# An antibody Fv against a Polynucleobacter carrier domain-containing protein

The target was a carrier domain-containing protein from Polynucleobacter: MLTFDNIISLIQDSLDGLYSASMIESKIQISDNTPLFGGQSNIDSMCFVALITDVEDGLCRSTGKDVFVVLSDIEELYPDSPVLTAGMLANYLVSLGND

The starting Fv, with VH and VL each numbered sequentially, was: VH: DVQLQESGPGLVKPSQSLSLTCTVTGYSIITKYFQNWIRQFPGNKLEWMGYIFYRRIIDYNPSLKSRISITRDTSKNQFFLQLNSVTTEDTATYYCAILGGPNNYWGQGTLVTVSA VL: DIVLTQSPTIMSVSPGEKVTLTCSASSSGWGFDPYWYQQKPGSSPKVWIYSNSKLASGVPARFSGSGSGTSYSLTISSMEAEDAASYFCLQADIAGATFGGGTKLELK

Here is the predicted structure of the unmutated complex.
């Protein structure tokens, strides 16, 4: 059973790991509105790919299912947003992983 | 200091498999960096082939997905490329690399020629 | 499936001249912020600019990166002989990564 808070925790763990690996310069403490990609995001696209990869792996480990993020599906849910936030990603993944 | 070194046969026949090893020293491959295979063709065009990340199994370039395999052995601190059913168009210099953010670790590259 | 186009393919520049190399993407998707790599003959590529505009360690301050949307540029404010090299852009996406075709920068 995937929850919004579980996914937020996976995102936070990934960002902490990126900082520890020197892929980002500062620790990022997330909230639902934290931009992850696009607009005013503090991480670049390569770091975003790493974050998505971590979250997909964490979901696979916890659910036993292969879960893959499809960015165009998220864009369809949020067609006017200039950014992807942690809350948007978590909402998408809750619905995807609980199918 | 982190060092990467490619090893494997420099000559492979068409229809056979190309197998390469990347040996990493000064850095544990179980960290959260991308472990990549990249090749450079005659004429200098670069192609990303695929990566393995930390514990994850892999993303591959879609053009190679049907015939590529990337694996690793964390006890030897090595990761591997296998490319099946090669043709002369697979002749290239093959690099292993750990990239991301300011990270800039490349092997020296190894030329693999595919020829009858 | 992002396609990166770098132009020109070859550029010859006199010492002291300003250089602008361009990398364009077929689409921005979630945003386009390519990495830039420098490669000299006989050597592996080296990251030169990452995260749009950050210079890798040891890169001279005459280099800069900028851009928005689907078009990004690497600029050298004043060409020096050591800057002659091939330059590649790279964009990562969830489906993988793509290199541009490269620009060979020569000293005139």
């Amino acid at each position: 059973m995937l929850t919004f808070d579980n996914i937020i925790s996976l995102i936070q763990d990934s960002l902490d790991g990126l900082y520890s690996a020197s892929m980002i310069e500062s620790k990022i403490q997330i909230s639902d509105n934290t931009p992850l990609f696009g607009g005013q995001s503090n991480i670049d696209s390569m770091c975003f790919v790493a974050l998505i990869t971590d979250v997909e792996d964490g979901l696979c480990r916890s659910t036993g299912k292969d879960v893959f993020v499809v960015l165009s599906d998220i864009e369809e849910l949020y067609p006017d947003s200039p950014v992807l936030t942690a809350g948007m990603l978590a909402n998408y993944l809750v619905s995807l992983g609980n199918d | 200091d982190v060092q990467l070194q490619e090893s494997g046969p420099g000559l492979v026949k068409p229809s056979q498999s190309l197998s390469l090893t990347c040996t990493v020293t000064g850095y544990s491959i179980i960290t959260k960096y991308f472990q990549n295979w990249i090749r450079q063709f005659p004429g200098n065009k670069l192609e990303w082939m695929g990566y393995i990340f930390y514990r994850r199994i892999i993303d591959y370039n879609p053009s190679l997905k049907s015939r590529i395999s990337i694996t690793r052995d964390t006890s030897k601190n090595q990761f591997f490329l296998q490319l099946n059913s090669v043709t002369t168009e697979d002749t290239a210099t093959y690099y292993c690399a750990i990239l991301g953010g300011p990270n800039n670790y490349w092997g020296q590259g190894t030329l693999v020629t595919v020829s009858a | 499936d992002i396609v990166l186009t770098q132009s020109p393919t070859i550029m010859s520049v006199s010492p002291g001249e300003k250089v602008t190399l361009t990398c364009s993407a077929s689409s921005s998707g979630w945003g386009f912020d390519p990495y830039w790599y420098q490669q000299k003959p006989g050597s592996s590529p080296k990251v030169w600019i990452y995260s749009n505009s950050k210079l890798a360690s040891g890169v001279p301050a005459r280099f800069s990166g900028s851009g928005s949307g689907t078009s990004y540029s690497l600029t050298i404010s004043s060409m020096e002989a050591e800057d002659a090299a091939s330059y590649f852009c790279l964009q990562a996406d969830i489906a993988g990564a793509t290199f541009g075709g490269g620009t060979k920068l020569e000293l005139k």

All structures and outcomes here were predicted by computation, and none was measured experimentally.

## CDR-H2 and the target helix around Thr53

The first variant carried VH Y51L, and the predicted verdict was an impaired binder. VH Tyr51 had only grazed target Val49 and Thr53, and leucine made no lasting contact. VL Asp33 also lost its hydrogen bonds to target Ser45, so the tyrosine may have helped position the wider binding surface.

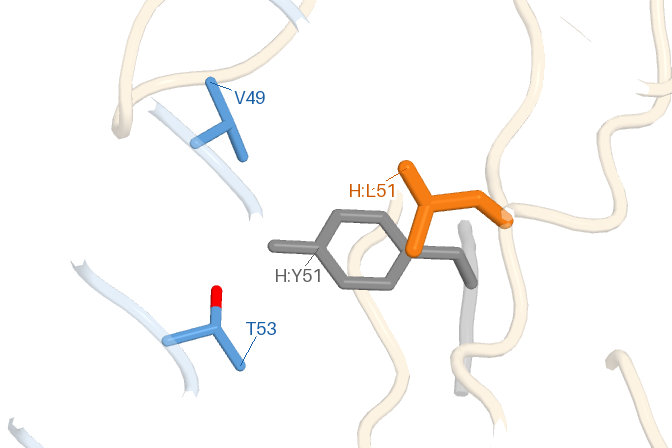
VH Y51L beside target Val49 and Thr53, with the old side chain gray, the new one orange and target residues blue. These views use one predicted model apiece and draw its polar contacts as dashes; the text goes by what most predictions agree on, which may be fewer bonds.

Computed against the parent (the best design so far), VH F53Y was positive for binding. Phenylalanine had rested against target Ala50, Thr53 and Asp54. Tyrosine kept the last two contacts and added a hydrogen bond to Asp54. The gain probably came from offering the carboxylate a hydroxyl while preserving the ring. This variant became the parent.

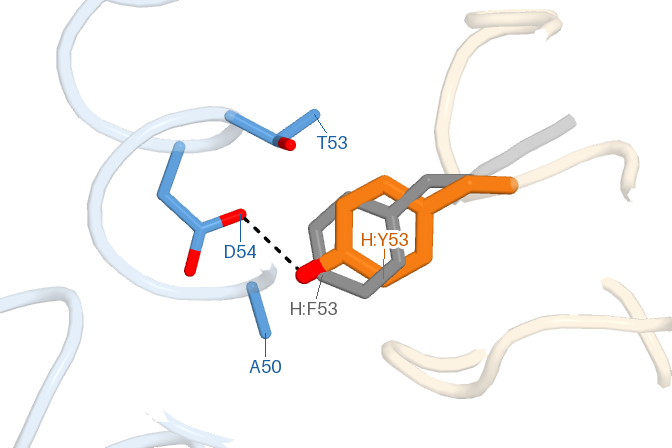
VH F53Y with target Ala50, Thr53 and Asp54.

## The target's hydrophobic patch and Glu25

The binder was next altered by VH K32F, VL W30L and VL K54N, and its predicted grip loosened. VH Lys32 and VL Lys54 had formed salt bridges with target Asp54 and Glu25, respectively, and neither replacement held a contact. VL Trp30 had covered a broad patch including target Phe37, Leu71, Ile74 and Leu84, of which leucine reached only the first two. The costs of lost charge pairing and lost packing could not be separated.

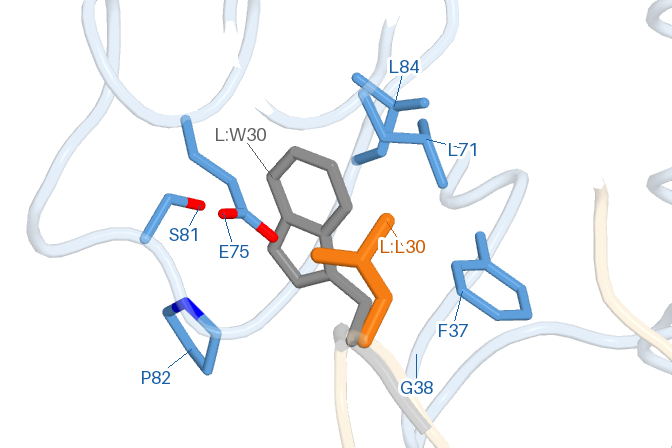
VL W30L with target residues including Phe37, Leu71, Glu75 and Leu84.

The model suggested that VH G101V, VH P102K and VL I94L together enhanced recognition of the target. The old glycine and proline had merely brushed the surface. VH Val101 now made a backbone-to-backbone hydrogen bond with target Met23 and lay against Met23, Asp44, Met46 and Cys47. VH Lys102 took over the salt bridge to target Glu25 from VL Lys54.

VL Leu94 kept the isoleucine's contacts with target Ile52 and Leu71 and also reached Val49 and Val69, apparently fitting this nonpolar surface more fully. No substitution could be credited alone, and all three passed into the new parent.

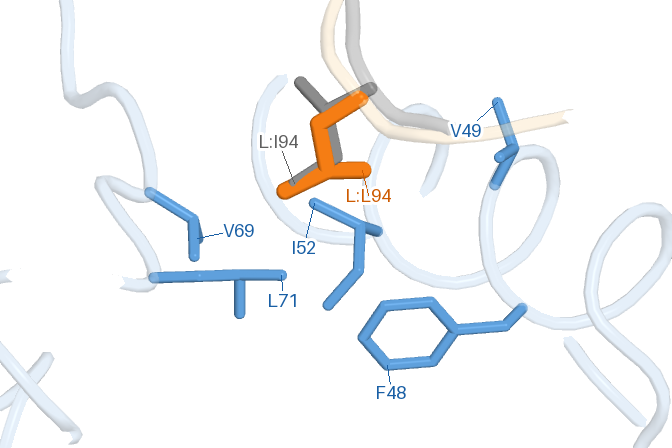
VL I94L among target Phe48, Val49, Ile52, Val69 and Leu71.

## Around target Asp44, Asp54 and Glu56

Predicted affinity after VH Y53H, VH N103A and VL Y35F stood far below that of the parent. Each substitution removed a hydrogen bond to the target: to Asp54, the Ser22 backbone and Asp44, respectively. Histidine also gave up the packing of VH Tyr53, whereas VL Phe35 stayed against target Asp44 and Met46. Leaving several polar groups without their partners plausibly explained the large drop.

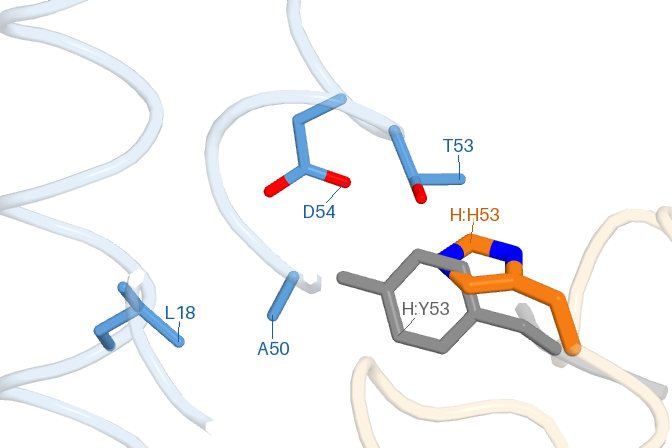
VH Y53H with target Leu18, Ala50, Thr53 and Asp54.

Introducing VH D59Y left predicted affinity about the same. Aspartate had made no lasting contact, while tyrosine reached target Glu56 with a hydrogen bond. Losses elsewhere, including a bond from VH Tyr33 to the backbone of target Met23, may have offset it. The parent was retained.

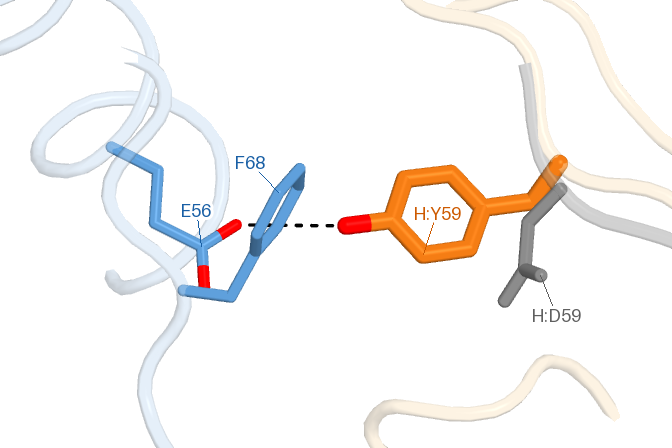
VH D59Y with target Glu56 and Phe68.

For VH Y54Q, the predicted verdict was a poorer binder. Both side chains only skimmed target Asp54, so direct contacts did not explain the result. VH Tyr33 and Lys102 lost some target contacts, hinting at an indirect effect on neighboring loops.

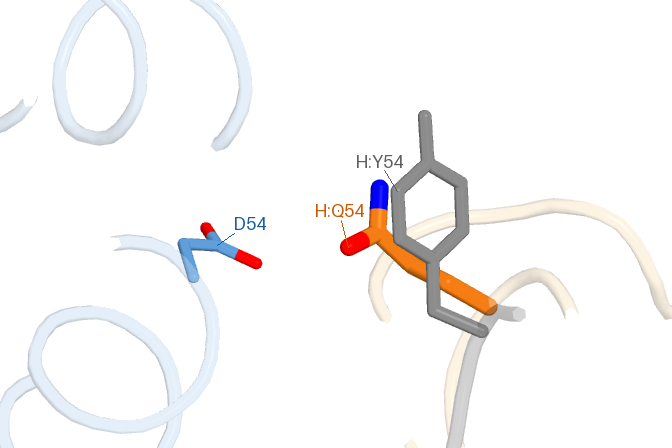
VH Y54Q beside target Asp54.

## CDR-L1 and CDR-H3

Compared with the parent, VL D33T was computed to be flat for binding. Aspartate had lain against target Asp44 and Ser45 and hydrogen bonded to the serine. Threonine also bonded to that serine, while VL Phe32 gained contacts with target Phe37, Ser45 and Phe48. The negative charge therefore seemed dispensable when hydrogen bonding survived. The substitution was not kept.

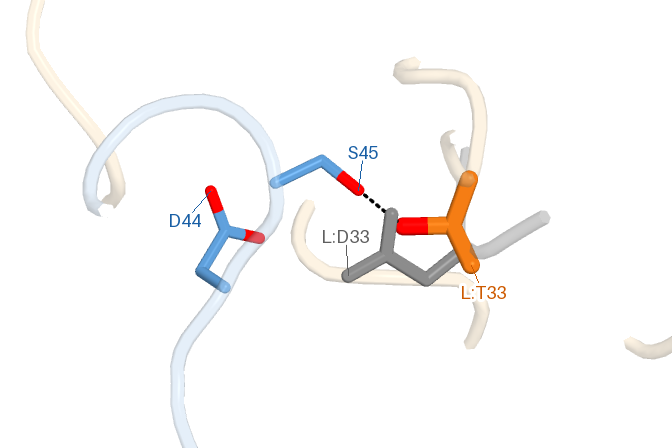
VL D33T with target Asp44 and Ser45.

Altering the binder by VH G100N kept its modelled grip much as it was. Glycine had made glancing contact with target Met23 and Met46, and asparagine settled against Met23. VH Tyr33 meanwhile lost its bonds to the backbone of target Ser22 and Met23, perhaps making the exchange an even one. The parent stayed unchanged.

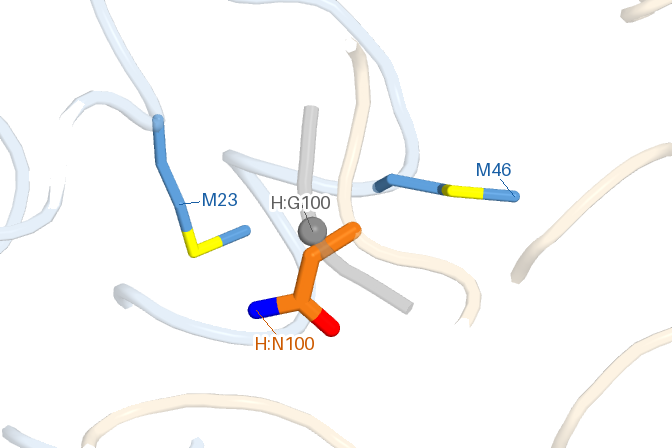
VH G100N with target Met23 and Met46.

The model suggested that VL W30L alone had little effect on recognition. Leucine touched just target Phe37 and Phe48, giving up most of the tryptophan's patch and its hydrogen bond to the backbone of target Ser81. The contacts did not explain this tolerance. It pointed toward the lysine replacements as the trouble in the earlier variant containing W30L, although the parent had since changed. Tryptophan remained.

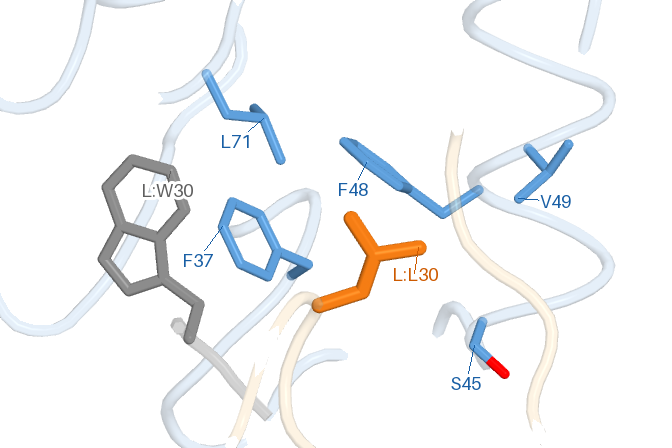
VL W30L near target Phe37, Phe48 and Leu71, with the old binder overlaid on the new pose.

## VH Tyr54 and Tyr51 in CDR-H2

Expected affinity after VH Y54I fell below the parent's. Isoleucine, like tyrosine, scarcely met target Asp54, while VH Lys32 lost contact with target Leu18 and VH Tyr33 with target Ser22. Since polar and aliphatic replacements both did worse, the aromatic ring may have braced the surrounding loops.

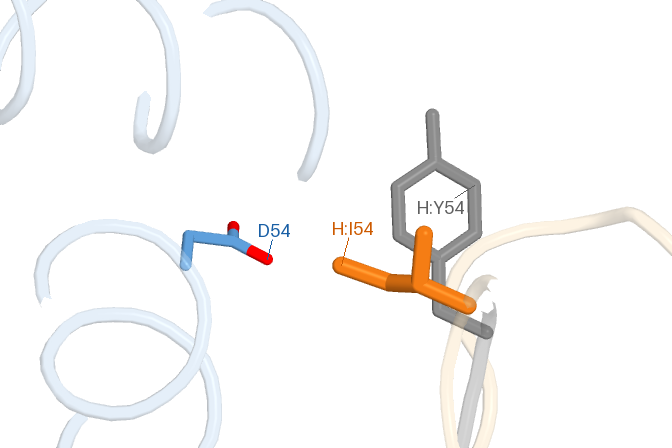
VH Y54I beside target Asp54.

Introducing VH Y51L into the current parent lowered predicted affinity, as it had in the starting design. The faint contacts with target Val49 and Thr53 vanished again. This time the other losses involved VH Tyr33 and the contact between VH Tyr53 and target Ala50, again consistent with a supporting role for VH Tyr51.

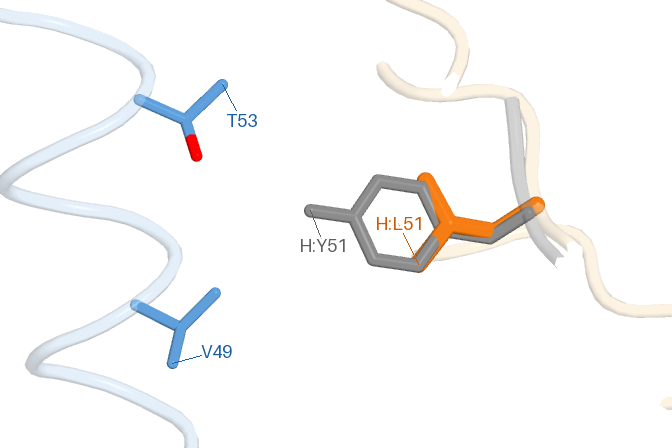
VH Y51L with target Val49 and Thr53.

## VL and target Asp44 to Met46

The VL A97W variant was predicted to be an improved binder. Alanine had made no stable contact, whereas tryptophan reached target Met46. VH Leu99 also closed against that methionine, and VL Ala92 met target Ser45. A flexible, nonpolar methionine sits well against an aromatic face, and enclosing it probably outweighed the contacts that VH Tyr33 lost. This variant became the parent.

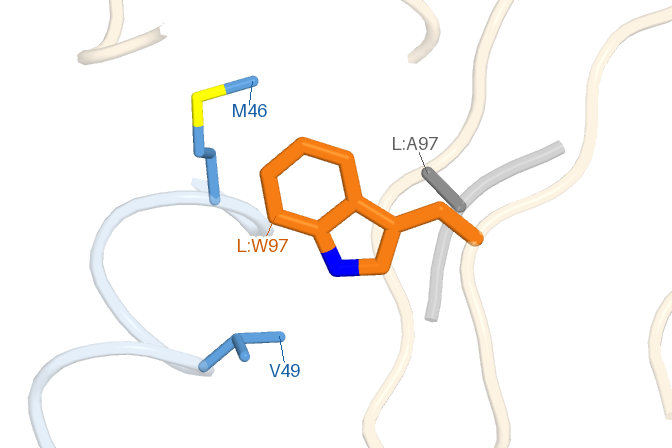
VL A97W with target Met46 and Val49.

Against this parent, the computed effect of VH Y51R, VH I57V and VL Y35F was negative for binding. VH Arg51 only grazed target Val49, and VH Val57 preserved the isoleucine's contacts with target Thr53 and Asp57. VL Phe35 kept its packing but lacked the hydroxyl that had bonded to target Asp44. Either tyrosine replacement was a plausible cause, since both positions had been changed in earlier unfavorable variants.

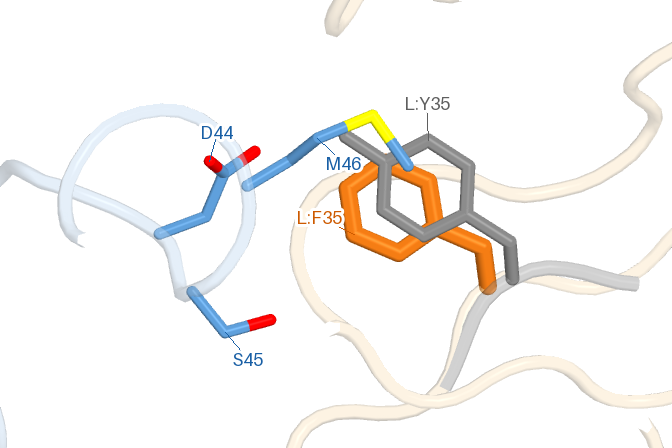
VL Y35F with target Asp44, Ser45 and Met46.

With VH R55K, VH I57Y and VL D33S, the binder's modelled grip loosened. The VH changes looked helpful locally: lysine avoided the arginine's close approach to the like charge of target Arg61, and tyrosine added a hydrogen bond to target Asp57. However, VL Ser33 held target Ser45 only through its own backbone, and VL Gln91 lost its bond to that residue. Thinning this network may have cost more than the VH changes returned.

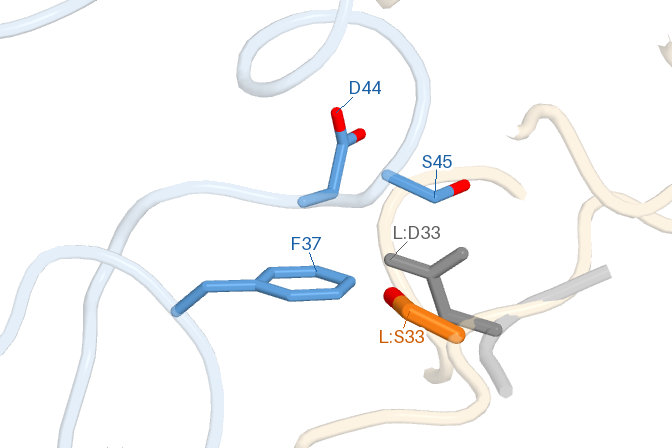
VL D33S with target Phe37, Asp44 and Ser45.

The model suggested that VH I57Q, VL D33L and VL W97Y greatly hindered recognition. VH Gln57 kept contact with target Thr53 but lost Asp57. The nonpolar VL Leu33 could not replace the aspartate's hydrogen bonds to target Ser45, and the bond from VL Gln91 disappeared too. VL Tyr97 hardly reached target Met46. Polar and nonpolar contacts were lost together, so the blame could not be divided.

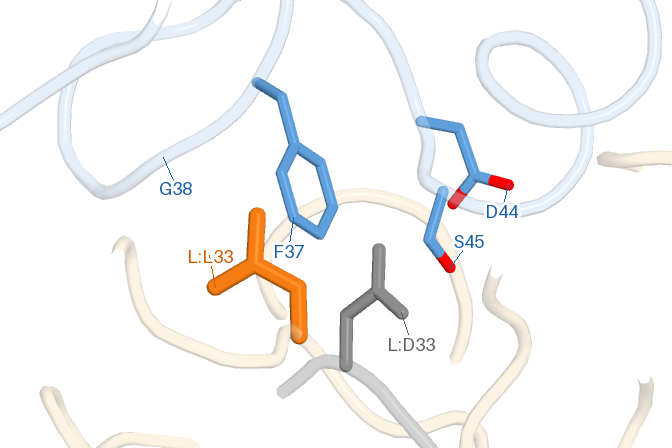
VL D33L with target Phe37, Gly38, Asp44 and Ser45.

## The whole interface

The best design combined VH F53Y, G101V and P102K with VL I94L and A97W. It was predicted to bind far better than the starting Fv, with a confidently modelled interface.

Its sequence was: VH: DVQLQESGPGLVKPSQSLSLTCTVTGYSIITKYFQNWIRQFPGNKLEWMGYIYYRRIIDYNPSLKSRISITRDTSKNQFFLQLNSVTTEDTATYYCAILGVKNNYWGQGTLVTVSA VL: DIVLTQSPTIMSVSPGEKVTLTCSASSSGWGFDPYWYQQKPGSSPKVWIYSNSKLASGVPARFSGSGSGTSYSLTISSMEAEDAASYFCLQADLAGWTFGGGTKLELK

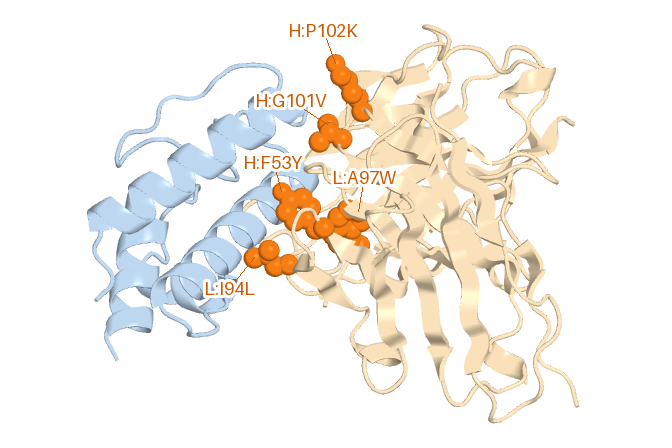
The final complex, with the target pale blue, the binder pale orange and side chains that differ from the start as orange spheres.

The predictions favored nonpolar enclosure of target Met46, with a large aromatic at VL 97 joining VH Phe34 and Leu99. They also favored, as a group, valine at VH 101 against target Met23, lysine at VH 102 opposite target Glu25, and leucine at VL 94 against target Val49, Ile52, Val69 and Leu71.

Around that packing, the preferred designs supplied polar partners: VH Tyr53 and Lys32 for target Asp54, VL Tyr35 and Ser51 for target Asp44, and VL Gln91 with aspartate or threonine at VL 33 for target Ser45. VL 30 accepted either tryptophan or leucine against the hydrophobic patch.

The predictions argued against replacing VH Tyr51 or Tyr54, however little they touched the target. On the less direct evidence of combined substitutions, they also discouraged removing the hydroxyl of VL Tyr35, placing serine or leucine at VL 33, shrinking the rings at VH 53 or VL 97, and giving up the salt bridges to target Glu25 and Asp54.